# Designing an antibody Fv against a Streptomyces response regulator

The target is a response regulator transcription factor from Streptomyces.

Target sequence: MRRTGELTPAERDVLCLLGAGLSNAEIADQLYLSAGTVKAHISRILTRTGCATRVQAAVLAHEAGLLTNRWALP

Starting Fv, with heavy (HC) and light (LC) chains each numbered sequentially: VH: EVQLVESGGGLVQPGGSLRLSCAASGFTFSSYAIHWVRQSPGKGLEWVARIHAGSGSTRYADSVKGRFTISADTSKNTAYLQMNSLRAEDTAIYYCSRNLGPTDPAMGYWGQGTLVTVSS VL: DIQMTQSPILLSASVGDRVTITCRASQDIDFFLAWYQQRTNGSPRLLIYSASDLQSGVPSRFSGSRSGTDFTLTISSLQPEDEADYYCQQLLLTPYTFGAGTKVEIK

All structures, and all verdicts on whether binding rises, falls or holds, are computed rather than measured.

## CDR-H3 and the neighbouring light chain

The first mutant combines HC P102->E with LC F32->K, and predicted binding is essentially unchanged. In CDR-L1, LC F32 rests against target L22 and Q30, whereas the lysine forms a salt bridge with target D13. In CDR-H3, the glutamate only grazes the target, as the proline does. The Fv also docks differently, so this is more than a local trade of packing for charge. The starting sequence remains the working design.

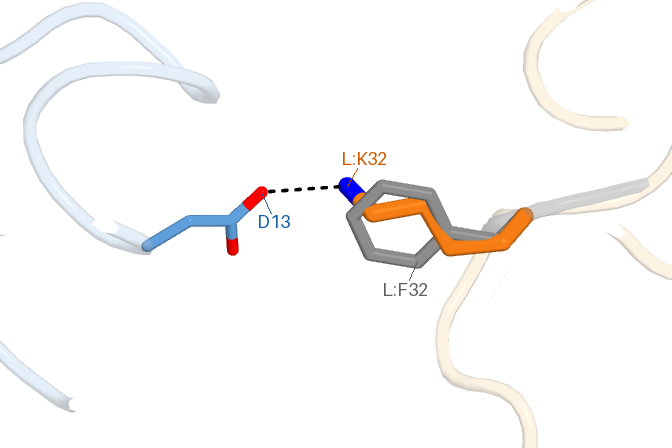
LC F32->K near target D13, with the old binder laid onto the new pose, the old side chain in gray, the new in orange and the target in blue. Each close-up shows one of several predicted models, with close polar atoms joined by dashes; some don't hold up in repeat predictions, and the text doesn't count them.

HC P102->Y with LC S50->Q gives a predicted gain. Where the proline merely brushes target Y32, the tyrosine lies against target D13 and L31 and hydrogen bonds to D13. A ring tipped with a hydroxyl suits this partly nonpolar, partly acidic patch. HC R59 also gains a hydrogen bond to the backbone of target L33. LC position 50 makes no stable contact before or after, so the tyrosine is the likelier contributor. Both replacements enter the working design.

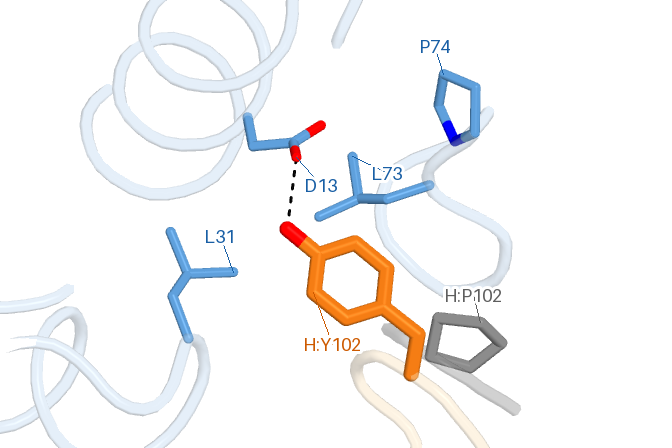
HC P102->Y with target D13, L31, L73 and P74.

## Around target D29 and Y32

Pairing HC A33->M with LC L93->Y brings a large predicted loss. HC A33, in CDR-H1, sits against target Y32, and LC L93, in CDR-L3, against target A25 and E26. Both replacements add bulk where the surfaces already meet, so crowding is plausible. The mutant cannot be placed reliably on the target, however, which leaves the cause open.

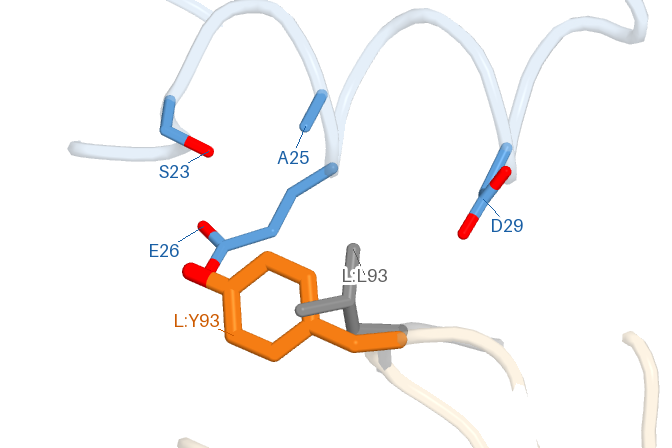
LC L93->Y laid onto the earlier design's pose, beside target S23, A25, E26 and D29.

A mutant carrying HC R59->K and LC Q50->V is predicted to bind more weakly. In CDR-H2, HC R59 makes both a salt bridge with target D29 and a hydrogen bond to the backbone of target L33. Lysine keeps only the salt bridge, probably because its single amino group cannot span partners as arginine's branched guanidinium can. The valine, in CDR-L2, picks up a contact with target R70, but the pair is not kept.

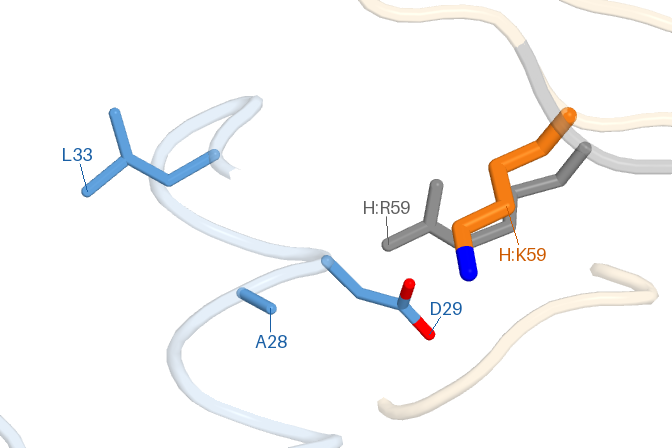
HC R59->K with target A28, D29 and L33.

For HC H52->M with HC S55->W, the predicted effect is strongly negative. Both CDR-H2 positions engage target Y32 in the working design: the histidine leans on it, and the serine hydrogen bonds to its backbone. Methionine gives up a flat ring, while tryptophan puts a very large side chain in place of a small polar one. Either could spoil the fit, but there is no trustworthy model of the complex to tell them apart.

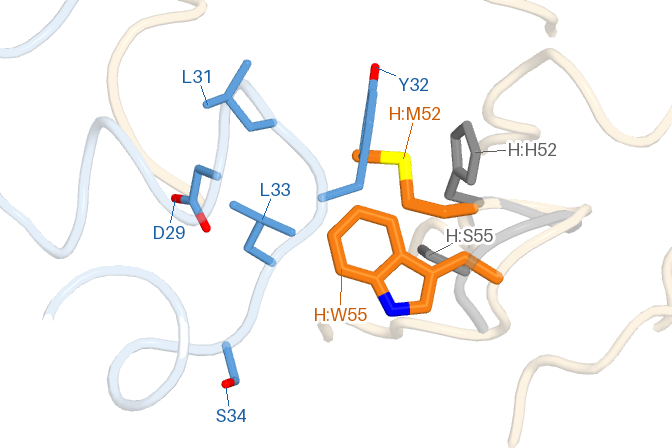
HC H52->M and HC S55->W laid onto the earlier design's pose, around target Y32 and its neighbours.

The next mutant makes four replacements, HC R50->Y, LC F31->L, LC F32->Y and LC T94->H, and shows a large predicted loss. In the working design, HC R50 and LC T94 both hydrogen bond to target D29, LC F31 lies against target R70 and W71, and LC F32 covers target L22, Q30 and W71. With polar and aromatic contacts altered together, and no dependable docking of the result, no single replacement can be blamed.

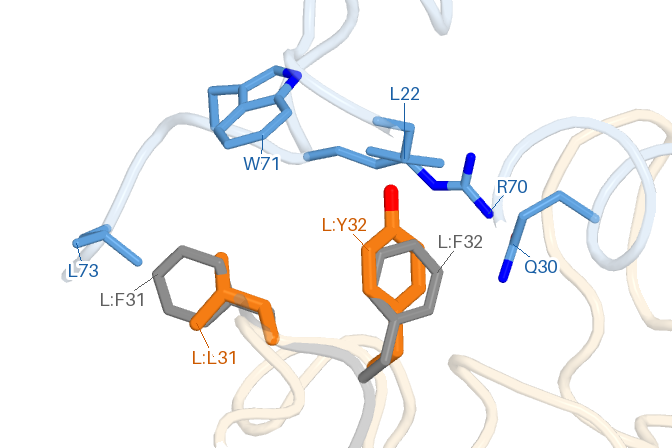
LC F31->L and LC F32->Y with target L22, Q30, R70, W71 and L73.

## CDR-L3 along the target helix

HC D104->N together with LC L92->I yields a large predicted gain. The contacts do not explain it. Isoleucine, like leucine, touches target L22 and E26 and hydrogen bonds through its backbone to target Q30, and HC position 104 has no lasting contact in either form. Beta branching might steady the loop, or removing a negative charge might help beside an acidic surface, but both are conjecture. The working design takes both replacements.

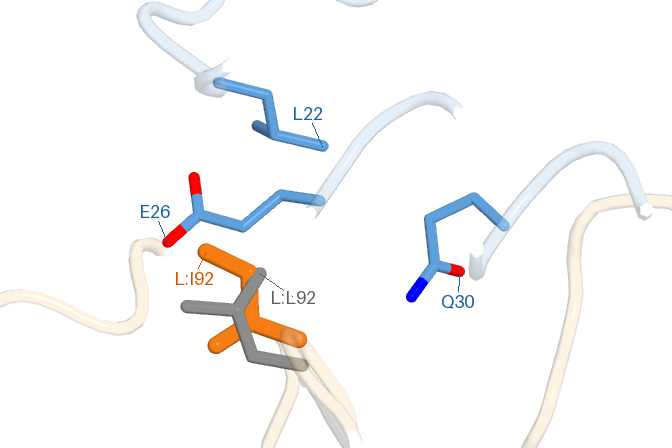
LC L92->I with target L22, E26 and Q30.

With LC L93->S and LC Y96->K, the predicted effect is negative. The smaller serine still reaches target E26 but loses the leucine's contact with target A25. The lysine turns a glancing contact into a salt bridge with target D29, and HC R50 forms one there too. Meanwhile LC T94 loses its packing and its backbone hydrogen bond to that aspartate. New charge pairs apparently need not repay the close fit they displace.

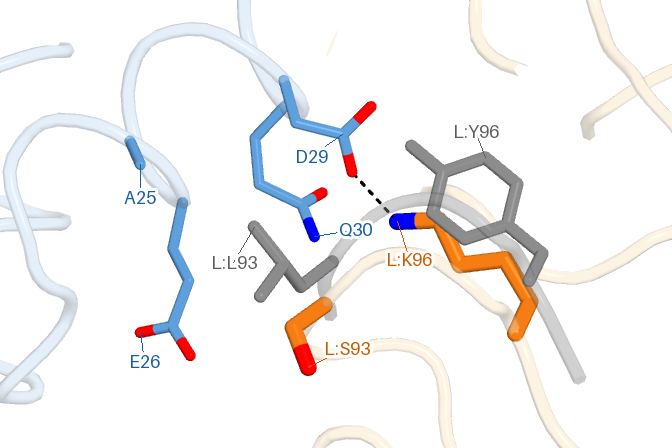
LC L93->S and LC Y96->K with target A25, E26, D29 and Q30.

## CDR-L1 beside target A20

The mutant with LC D30->N and LC D53->N is predicted to bind more tightly. LC D30 only skims target A20 and L22, but asparagine hydrogen bonds to the backbone of target A20. Its amide can donate a hydrogen bond, which a charged aspartate of nearly the same shape cannot. LC position 53 makes no persistent contact, though shedding negative charge at either site may contribute. Both replacements are carried forward.

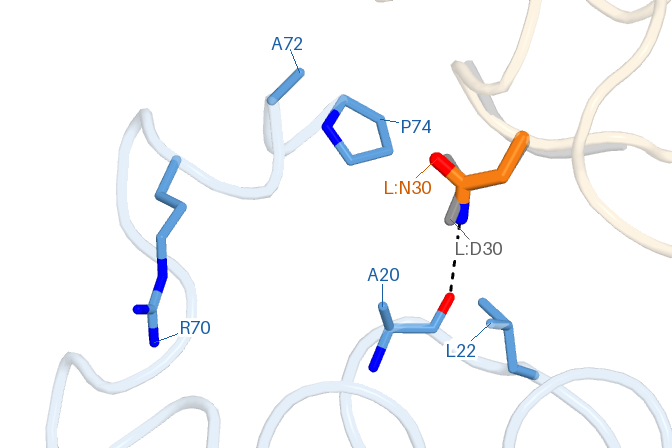
LC D30->N with target A20, L22, R70, A72 and P74.

Combining LC N30->S with LC F31->I produces a large predicted loss. The bond to target A20 disappears, plausibly because serine is too short to reach. The light touch of LC F31 on target W71 and A72 goes as well, leaving neither position steadily engaged. This mutant cannot separate the two effects.

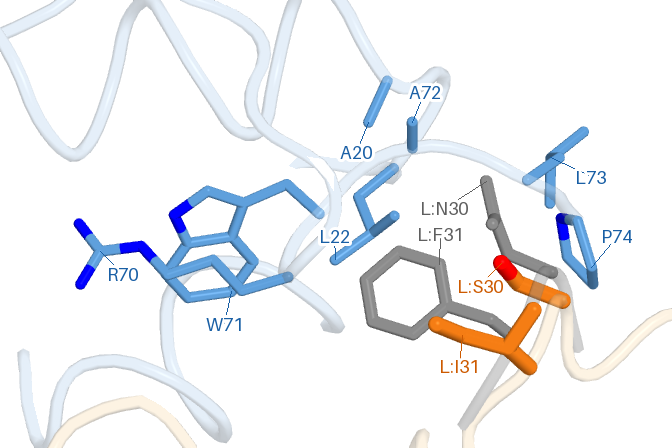
LC N30->S and LC F31->I with target A20, L22 and R70 through P74.

## The target helix and its adjoining loop

HC S55->F with LC T94->L leads to a predicted loss. The phenylalanine settles against target Y32, which the serine by now only brushes, but HC R59 loses its bond to the backbone of target L33. The leucine preserves the threonine's packing and backbone hydrogen bond with target D29, yet has no hydroxyl for the side-chain bond. Extra nonpolar contact seems a poor exchange for these polar links.

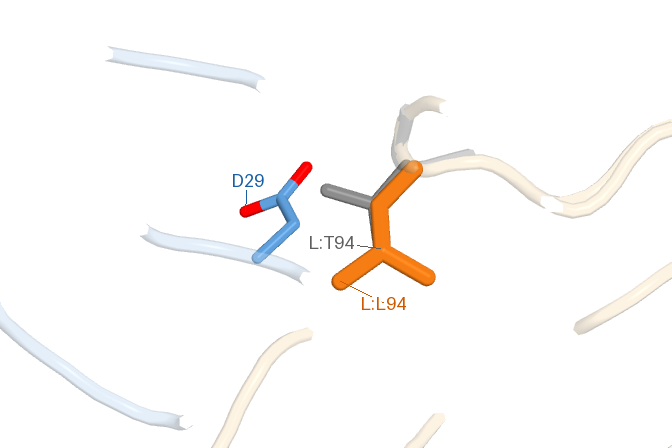
LC T94->L with target D29.

A mutant bearing HC R50->W and LC I92->N is predicted to bind much more weakly. Tryptophan stays against target Y32 but drops the arginine's bond to the backbone of target D29. The surroundings rearrange: target Y32 leaves HC S57 and switches its hydrogen bond from HC N99 to HC H35, while HC Y102 comes away from target L31. LC N92 gains a hydrogen bond to target E26 but gives up target L22, which probably prefers a nonpolar partner.

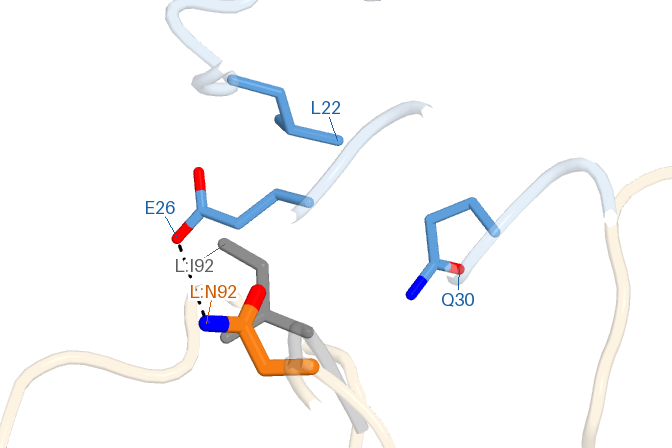
LC I92->N with target L22, E26 and Q30.

The predicted effect of LC F32->H with LC Y96->Q is strongly negative. LC F32 covers target L22 and Q30, whereas LC Y96 makes only marginal contact with target D29 and Q30. A smaller, more polar ring may be a poor match for the target leucine, and the tyrosine may help support the binder's loops. No reliable bound structure emerges to check either idea.

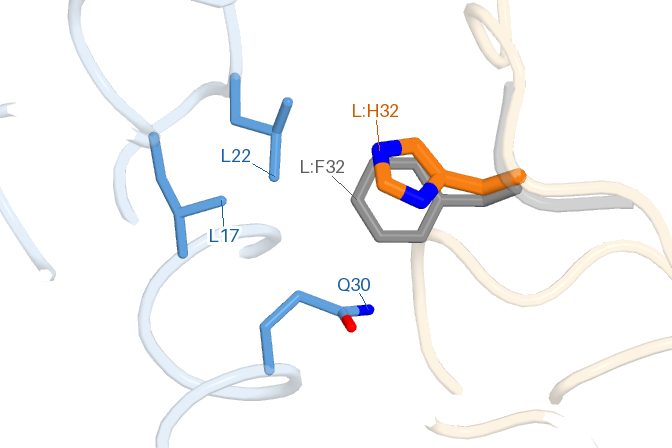
LC F32->H laid onto the earlier design's pose, near target L17, L22 and Q30.

HC R50->Y returns, now with HC S55->N, and the result is a predicted loss. The contacts offer no clear reason. Tyrosine retains the arginine's contact with target Y32 and its bond to the backbone of target D29, while HC N55 and HC R59 add bonds to the backbones of target Y32 and A28, respectively. One possibility is that the arginine's positive charge matters near target D29.

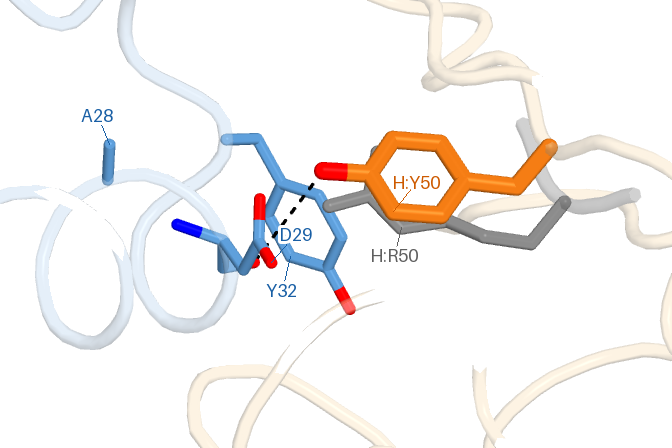
HC R50->Y with target A28, D29 and Y32.

## Target Y32 and the C-terminal tail

The next mutant joins HC S55->N, HC N99->I, LC F31->I and LC Q55->A, for a predicted gain. HC N55 again bonds to the backbone of target Y32, while HC I99 gives up the asparagine's hydrogen bond to that residue. LC I31 exchanges faint contact with target W71 and A72 for nonpolar packing against target L73 and P74. HC Y102 and LC F32 also reach this tail, at target R70 and L73 respectively, and LC position 55 remains without steady contact.

HC S55->N and LC F31->I each appeared earlier in a mutant with a predicted loss, so a combination's verdict need not apply to its parts. Here the isoleucine has LC N30 beside it, which may hold the loop in position. None of the four is isolated, and all join the working design.

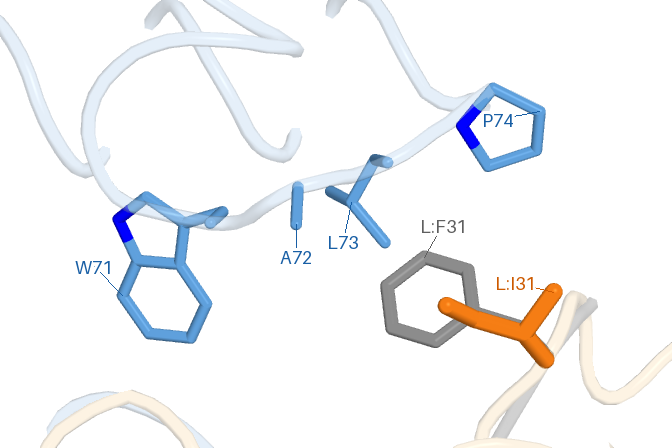
LC F31->I with target W71, A72, L73 and P74.

## The whole interface

This working design is the best overall, and is predicted to bind much more tightly than the starting Fv. It carries HC S55->N, N99->I, P102->Y and D104->N, along with LC D30->N, F31->I, S50->Q, D53->N, Q55->A and L92->I.

Final design: VH: EVQLVESGGGLVQPGGSLRLSCAASGFTFSSYAIHWVRQSPGKGLEWVARIHAGNGSTRYADSVKGRFTISADTSKNTAYLQMNSLRAEDTAIYYCSRILGYTNPAMGYWGQGTLVTVSS VL: DIQMTQSPILLSASVGDRVTITCRASQDINIFLAWYQQRTNGSPRLLIYQASNLASGVPSRFSGSRSGTDFTLTISSLQPEDEADYYCQQLILTPYTFGAGTKVEIK

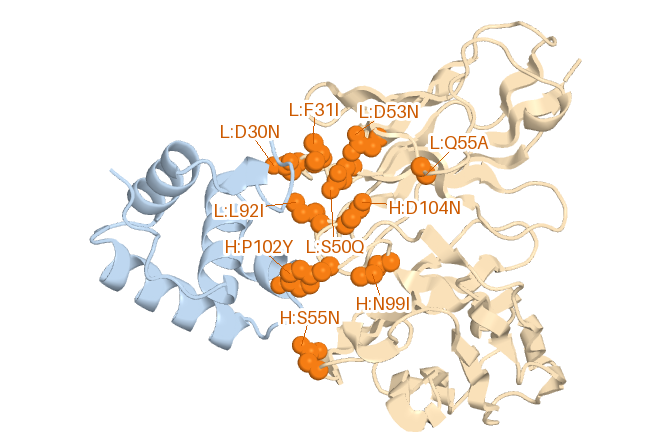
The final complex, with the target in pale blue, the binder in pale orange and side chains that differ from the start as orange spheres.

The confidently modelled interface centres on target D29, Q30 and Y32. Around target D29, the predictions favor arginines at HC 50 and 59 and a hydroxyl-bearing threonine at LC 94, while the backbone of LC 91 and 92 holds target Q30. Around target Y32, they favor small HC A33 and S57, the ring of HC H52 and a compact hydrogen-bonding residue at HC 55.

Along target L22, A25 and E26, the preference is for nonpolar side chains: LC F32, I92 and L93. At the edges, the favored designs have a tyrosine at HC 102 against target L31, an amide at LC 30 for the backbone of target A20, and LC I31 and HC T103 on the tail. They also shed aspartates that make little or no contact.

The predictions argue against adding bulk at HC 33 or 55, putting aromatic rings at HC 50, making the nonpolar light-chain contacts polar, or trading established hydrogen bonds to target D29 for new salt bridges. Because every mutant changes several residues, each of these preferences remains an inference.